Biochemist: The target is chromophore lyase CpcS/CpeS 3 from Trichodesmium erythraeum.

Target sequence: MDIEEFVERSIGCWRSQRSGHSLALSHFEEVRSTIDIVDLPKTDHEVKNLCDSSGVDIENAVSPFKMSWEGESDWDENEIIKGSCVLVPIPEDDNLKKGKLLRSQGYAETVSAVGEYYITEDDTFVLYTEYESAAAEEKIWFHTSNLRFRVSLIKTSDGNGVLTASFSSEIRS

Starting minibinder sequence: MIITVDQFLEMTEKVFKMYVDGEIDDEELEEYVEEFEEMVIDNDSSEHYVLFVIFLNLVETYKELR

This is the structural model for those sequences.
């Protein structure tokens, strides 16, 4: 599987069940959400803006997409968790199994993030994003065309501390 | 057994993939769960405990979806 196939298989609507833990808050959280993933053309203004702000030639972009989510945490039943993100894969030369992933913030004016992705021999999508004092690692793999799993960790920059961990199942609706 | 957080995550992820793929059954999975519980005790760390509980929740979620 390469990044083009990964994005193609991700397109659609999903029901997500996420179990997470924040060590900073010392509690477990369950989030139920809907996720909508649509492809975007390279001519999309958000795709162009993200490439420009990241100093990346849009001609190197492959399979841009937008992810939108809306959900509810059992920890704060009065808070609706929703947002969206534009994602732009930038493969490393002709290697569609490795590259950069440009990532916007949804409705907030925050710093865009650049991740490094690779796809393993067992068709697991792995994304690593480094921030100032922390790093996020995310793994996604398909069990069937209609069921996929996600594991996410946020770690300290030295890689020895875990700040947040979660596991998700995502069923195509 | 003393194991790093990264090694423990990789091990739990591998066992979950084996279970979902039908390479191990429910009884074999329970044996791995007991081993993981011992590793949590041996390492005496909140990070190992968190990963173990999250692994159990993922297994439970899969059993309800299959």
């Amino acid at each position: 599987m390469d990044i083009e196939e990964f994005v193609e298989r991700s397109i659609g609507c999903w029901r997500s069940q996420r179990s997470g833990h924040s060590l900073a808050l010392s509690h477990f959280e369950e989030v139920r959400s809907t996720i909508d993933i649509v492809d975007l053309p390279k001519t999309d203004h958000e795709v162009k803006n993200l490439c420009d702000s990241s100093g990346v030639d849009i001609e190197n972009a492959v399979s841009p997409f937008k992810m939108s989510w809306e959900g509810e945490s059992d920890w704060d039943e009065n808070e609706i968790i929703k947002g969206s993100c534009v994602l732009v894969p930038i493969p490393e030369d002709d290697n569609l199994k490795k590259g950069k992933l440009l990532r916007s913030q949804g409705y907030a004016e925050t710093v865009s993030a650049v991740g490094e992705y690779y796809i393993t021999e067992d068709d697991t999508f792995v994304l690593y994003t480094e921030y100032e004092s922390a790093a996020a690692e995310e793994k996604i793999w398909f069990h069937t065309s209609n069921l996929r799993f996600r594991v996410s960790l946020i770690k300290t920059s030295d890689g020895n501390g875990v700040l947040t961990a979660s596991f998700s199942s995502e069923i195509r609706s | 057994m003393i194991i790093t957080v990264d090694q423990f995550l990789e091990m739990t992820e591998k066992v979950f993939k084996m279970y979902v793929d039908g390479e191990i059954d429910d009884e074999e999975l329970e044996e791995y769960v007991e081993e993981f519980e011992e590793m949590v005790i041996d390492n005496d760390s909140s990070e190992h405990y968190v990963l173990f509980v999250i692994f159990l929740n993922l297994v439970e979620t899969y059993k309800e979806l299959r």

Structural biologist: Every structure and binding outcome here comes from computation, not from measurement.

Biochemist: What happens with D6H+Y62I+L65T in the binder?

Structural biologist: Predicted binding is reduced. The mutant replaces an acid on helix 1 and shrinks two hydrophobic side chains on helix 3. Neither it nor the starting design can be placed reliably on the target, so contacts offer no explanation. The starting design remains the running best.

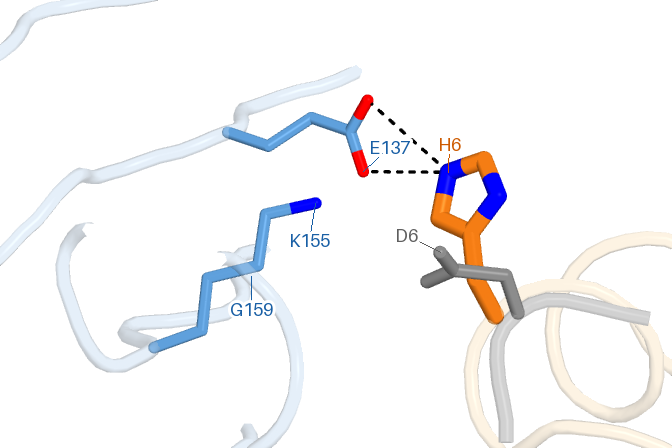
D6H near target Glu137, Lys155 and Gly159, with the old side chain gray, the new one orange and target residues blue. Here and below, any dashes link polar atoms that lie close in one sampled model; some don't hold up in repeat predictions, and the text doesn't count them.

Biochemist: What about E13I+S46K+T61Q?

Structural biologist: Predicted affinity rises sharply, and a defined interface appears. On helix 1, Ile13 lies against target Trp141 and Val151, a greasy patch that probably suits it better than glutamate. On helix 3, Lys46 touches target Leu23 and hydrogen-bonds to Ser26, while Gln61 meets target Gln17 and hydrogen-bonds to Ser169, including its backbone. Both are longer than the residues they replace, which may help them reach. No single substitution can take the credit, and all three carry forward in the new running best.

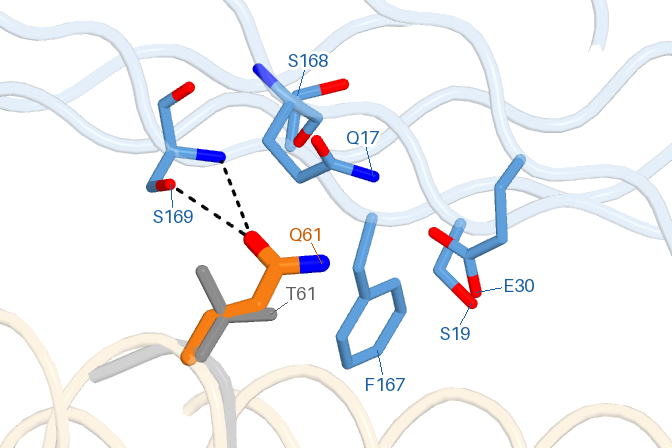
T61Q with target Gln17, Ser19, Glu30, Phe167, Ser168 and Ser169.

Biochemist: How does L65K fare on that background?

Structural biologist: It is predicted to weaken binding. Leu65, near the end of helix 3, rests against target Leu147 and Ile171. Lysine keeps Ile171 and hydrogen-bonds to target Gln17 and Ser169, but leaves Leu147, which binder Tyr62 picks up. The new bonds may not repay the cost of putting a charge beside a hydrophobic patch, so leucine stays.

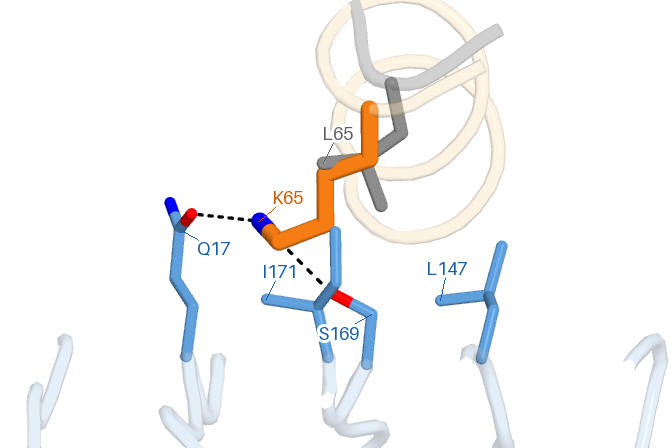
L65K beside target Gln17, Leu147, Ser169 and Ile171.

Biochemist: And F55Y?

Structural biologist: Predicted binding is essentially unchanged. Either ring at this helix 3 position contacts target Phe167, so the added hydroxyl seems to matter little. Contacts gained elsewhere, including a hydrogen bond from binder Asp21 to target His143, bring no clear benefit. The running best keeps Phe55.

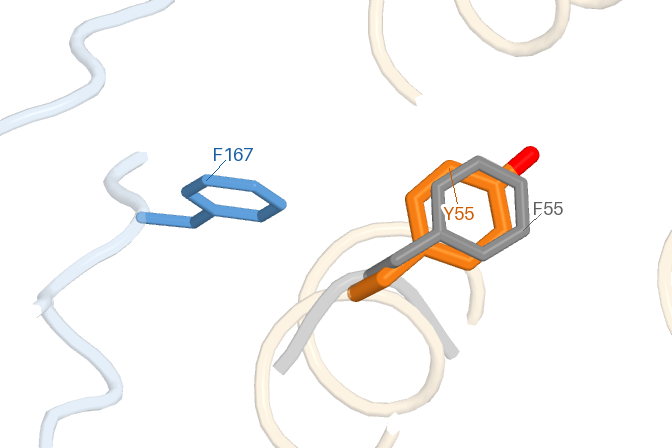
F55Y next to target Phe167.

Biochemist: What does V20N+K46Q+L65G do?

Structural biologist: Predicted affinity falls steeply. On helix 1, Asn20 keeps valine's contact with target His143 but loses Phe149. Gln46 still touches target Leu23 without the hydrogen bond to Ser26. Gly65 has no side chain to cover target Leu147 and Ile171, and may also loosen the helix. Any of these losses could contribute, and none of the substitutions is kept.

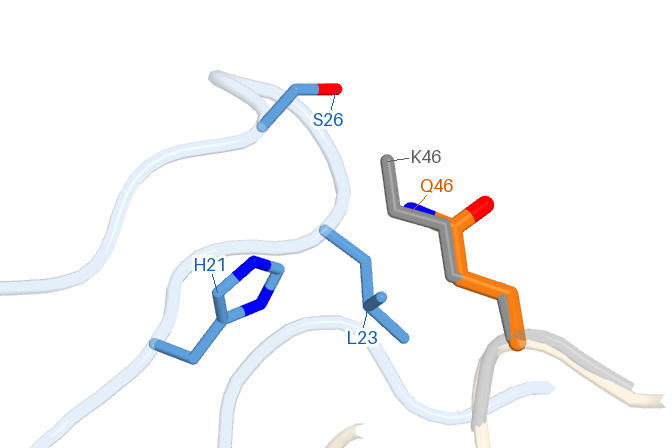
K46Q with target His21, Leu23 and Ser26.

Biochemist: How about D6W?

Structural biologist: Predicted binding is greatly reduced. Asp6 on helix 1 forms a salt bridge with target Lys155, although it also lies near the like charge of target Glu137. With tryptophan, the binder's placement becomes uncertain. Losing the charge pair while forcing a bulky ring into a polar site is a plausible cause. Asp6 stays.

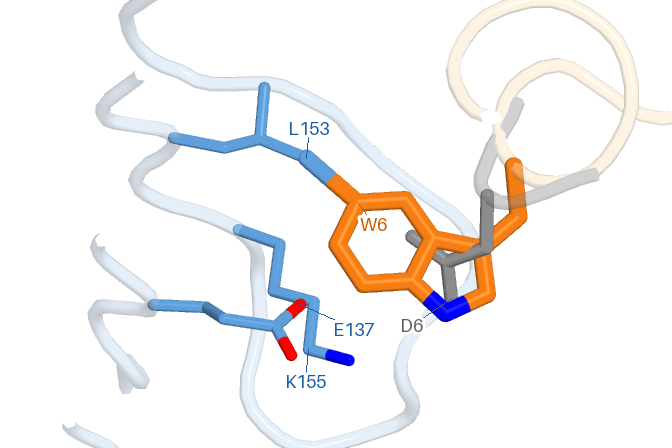
D6W near target Glu137, Leu153 and Lys155.

Biochemist: What is the result for I13W?

Structural biologist: Predicted affinity decreases. Tryptophan retains isoleucine's contacts with target Trp141 and Val151 and adds Lys139, Phe149, Arg150 and Phe167. However, binder Phe16 loses its own contact with target Trp141. The large ring may disturb its neighbors' fit, so touching more residues need not help. Ile13 is retained.

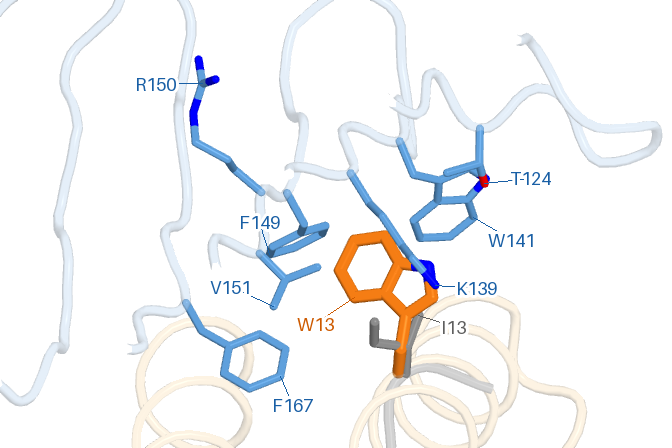
I13W among target Thr124, Lys139, Trp141, Phe149, Arg150, Val151 and Phe167.

Biochemist: Where does V50L+L51F+L58E come out?

Structural biologist: It is predicted to weaken binding severely, and is set aside. In the running best, these helix 3 residues all face the target: Val50 meets its His21 and Phe28, Leu51 grazes its Leu153 and Ala165, and Leu58 covers its Phe149 and Phe167. The mutant has no dependable docking arrangement. Burying glutamate against aromatic rings is probably costly, but the two enlarged side chains could share the blame.

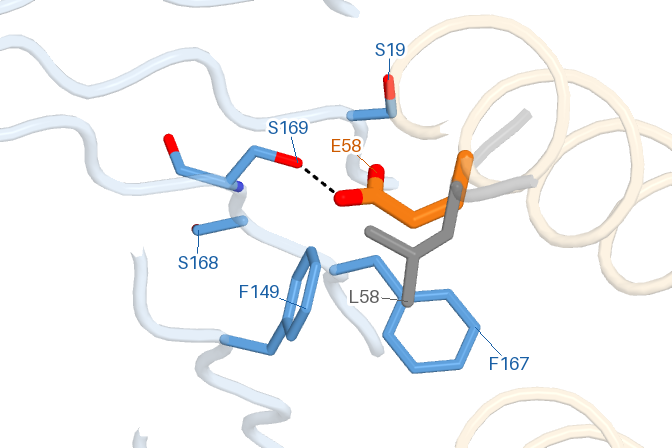
L58E with target Ser19, Phe149, Phe167, Ser168 and Ser169.

Biochemist: What about V20N alone?

Structural biologist: Predicted affinity falls. Asparagine again touches target His143 but not Phe149, suggesting that a polar amide is a poorer partner for that ring than valine. Binder Leu9 and Val53 also lose hydrophobic contacts. The decline is smaller than with V20N+K46Q+L65G, so one or both of the other substitutions probably added to that loss. Val20 stays.

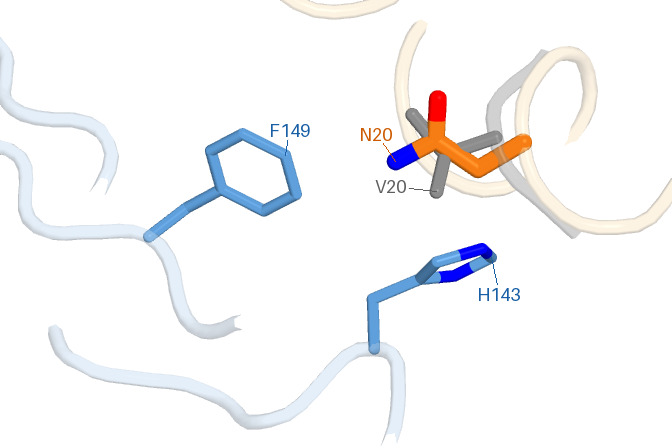
V20N beside target His143 and Phe149.

Biochemist: How does D6Q compare with the running best?

Structural biologist: Predicted binding is slightly reduced. Glutamine gives up the salt bridge to target Lys155, but replaces the repulsion from target Glu137 with a hydrogen bond. That partial compensation may explain why it is tolerated so much better than tryptophan. Aspartate keeps its place.

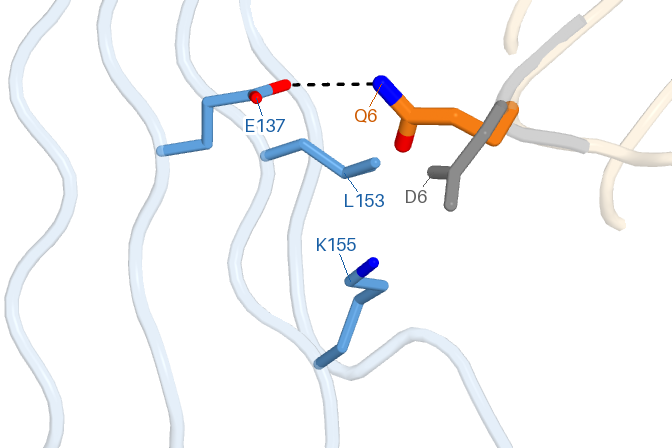
D6Q near target Glu137, Leu153 and Lys155.

Biochemist: And F16L?

Structural biologist: There is a large decrease in predicted affinity. Phe16 on helix 1 spans target Trp141 and Phe149, whereas leucine reaches only Trp141. Binder Gln61 also loses its hydrogen bond to the backbone of target Ser169. Hydrophobicity alone seems insufficient here, and the broad, flat ring may be needed to engage both aromatics. Phe16 remains.

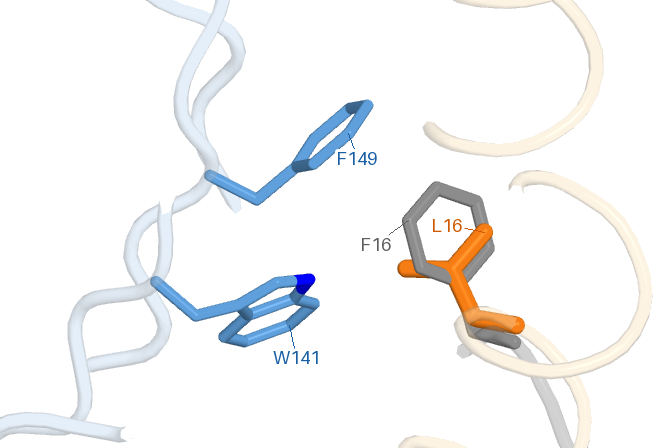
F16L with target Trp141 and Phe149.

Biochemist: What happens with I13Y+Y49M+Q61T?

Structural biologist: Predicted binding is much reduced, and the complex is no longer modelled with confidence. Tyrosine puts a larger ring where Ile13 fits against target Trp141 and Val151. Methionine removes the helix 3 ring that touches target Phe28, and threonine may be too short for Gln61's hydrogen bonds to target Ser169. Their effects cannot be separated, and the running best stands.

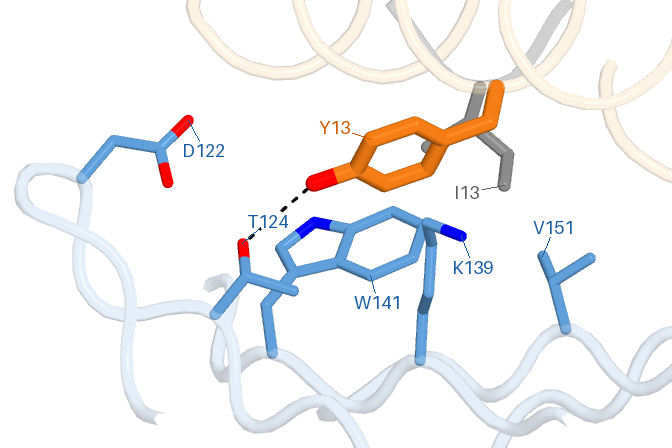
I13Y among target Asp122, Thr124, Lys139, Trp141 and Val151.

Biochemist: How about E47V?

Structural biologist: This substitution is predicted to strengthen binding. Both glutamate and valine, early in helix 3, contact Val162 in a target loop, so the contacts alone do not explain the gain. A small nonpolar side chain may simply match that valine better than a charged one does. Val47 joins the running best.

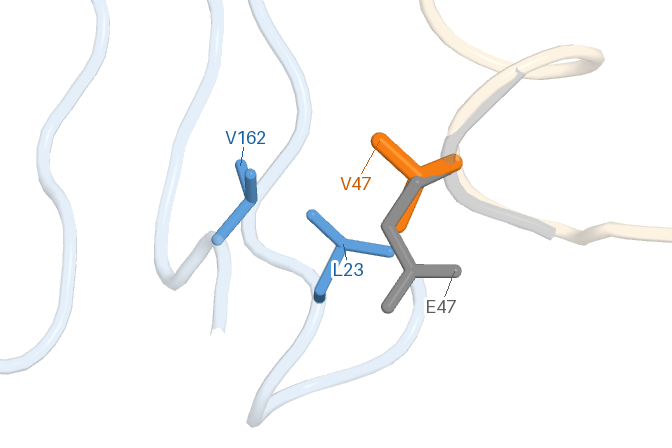
E47V near target Leu23 and Val162.

Biochemist: What does V50M do from there?

Structural biologist: Predicted affinity decreases. Val50 now touches only target His21, while methionine extends to Leu23, Val162 and Ala165 as well. Meanwhile, on helix 1, Glu10 loses its salt bridge to target Lys139 and Leu9 leaves target Val151. The longer side chain may shift the whole binder, trading local gains for losses elsewhere. Val50 is kept.

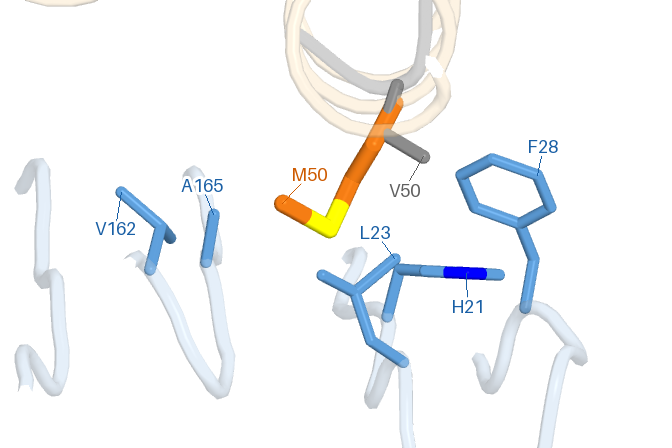
V50M with target His21, Leu23, Phe28, Val162 and Ala165.

Biochemist: And the mutant E10Q+F16N+Y49L?

Structural biologist: Predicted affinity falls a long way, with no trustworthy placement of the binder. Gln10 lacks the charge for the salt bridge to target Lys139, and Asn16 removes the ring spanning target Trp141 and Phe149. Tyr49 has no consistent target contact in this running best. F16L makes position 16 a reasonable suspect, though this mutant does not isolate it. Nothing carries forward.

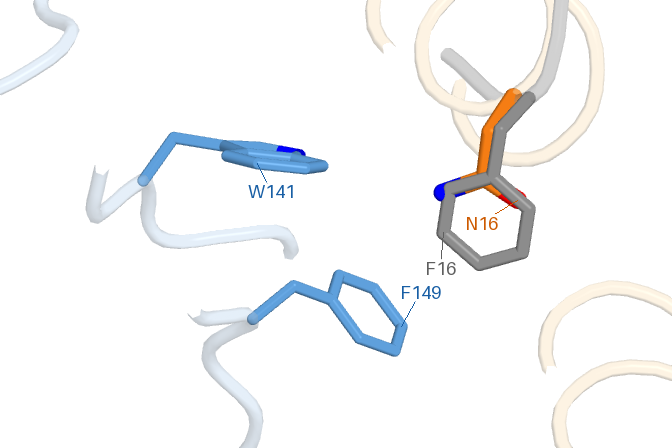
F16N beside target Trp141 and Phe149.

Biochemist: What is the outcome of I54L?

Structural biologist: Predicted binding is greatly improved. Ile54, midway along helix 3, contacts target Gly20, Ala165, Ser166 and Phe167. Leucine keeps those and adds target Ser19 and Phe28. Binder Leu51 also settles against target Phe167, and binder Leu58 reaches target Ser168 and Ser169. The two isomers are the same size, so shape is the likely reason: branching farther from the backbone may let the helix sit more snugly on the strands. This mutant becomes the running best.

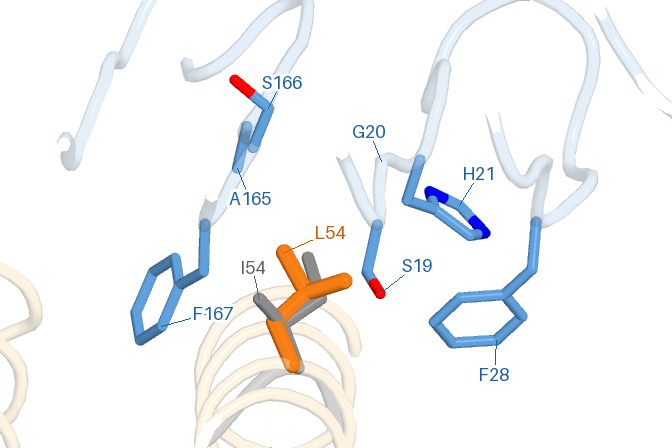
I54L among target Ser19, Gly20, His21, Phe28, Ala165, Ser166 and Phe167.

Biochemist: How does L51I fare?

Structural biologist: Predicted affinity stays about level. Isoleucine only brushes target Phe167, which leucine contacts more fully. Elsewhere, binder Asp21 and the backbone of Val20 gain hydrogen bonds to target His143, while Val20 loses target Phe149. These shifts may offset one another, and Leu51 stays.

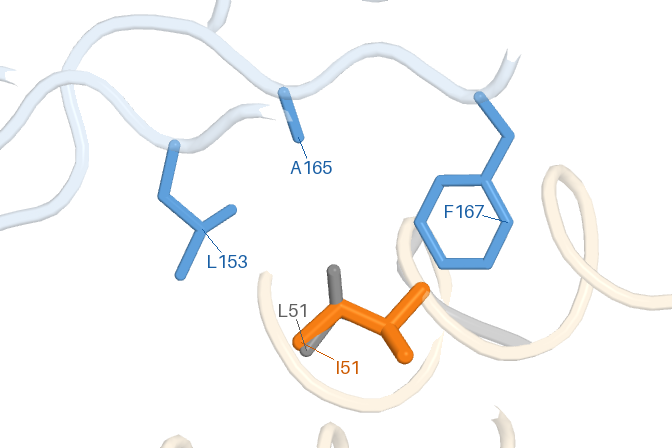
L51I near target Leu153, Ala165 and Phe167.

Biochemist: What about F55V?

Structural biologist: Predicted binding is practically unchanged. Phe55 only skims target Phe167 in this background, and valine makes firmer contact, although binder Lys46 loses its hydrogen bond to target Ser26 and binder Leu54 leaves target Ser166. Together with F55Y, this suggests a tolerant position that does not require a ring. The running best keeps Phe55.

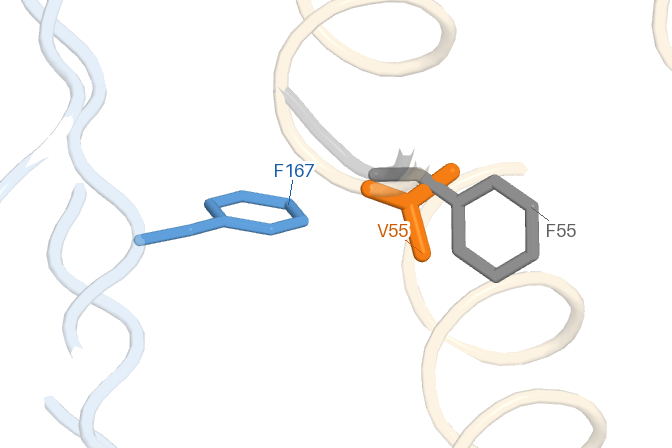
F55V next to target Phe167.

Biochemist: Which design is best overall?

Structural biologist: The one carrying E13I+S46K+E47V+I54L+T61Q. Its predicted affinity is far above that of the starting design, and its interface is modelled with confidence.

Final sequence: MIITVDQFLEMTIKVFKMYVDGEIDDEELEEYVEEFEEMVIDNDSKVHYVLFVLFLNLVEQYKELR

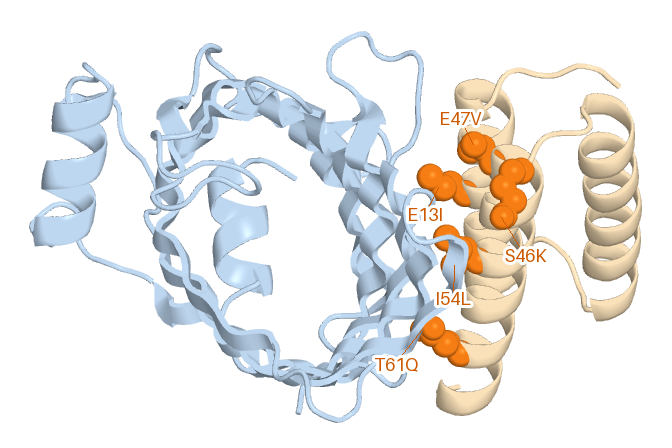
The whole final complex, with the target pale blue, the binder pale orange and side chains that differ from the start as orange spheres.

Biochemist: What does this target want from a binder?

Structural biologist: The predictions favor two helices laying well-fitted hydrophobic side chains across the target's strands. On helix 1, that means a medium aliphatic residue at Ile13, an aromatic ring at Phe16 and a small nonpolar residue at Val20, together covering target Trp141, Phe149 and Val151. On helix 3, Leu54 and Leu58 meet target Phe167, with leucine strongly preferred to isoleucine at 54. Valine suits positions 47 and 50, and leucine suits 65. Positions 51 and 55 accept the single substitutions tried.

Around that core, the favored design pairs binder Asp6, Glu10 and Lys17 with target Lys155, Lys139 and Asp122, respectively. Binder Lys46 and Gln61 add hydrogen bonds to target Ser26 and Ser169, though among these polar positions only 6 is varied alone. The predictions argue against tryptophan at 6 or 13, methionine at 50, losing the ring at 16, and polar side chains at 20, 65 and probably 58. They favor matching shape and chemistry over simply touching more of the target.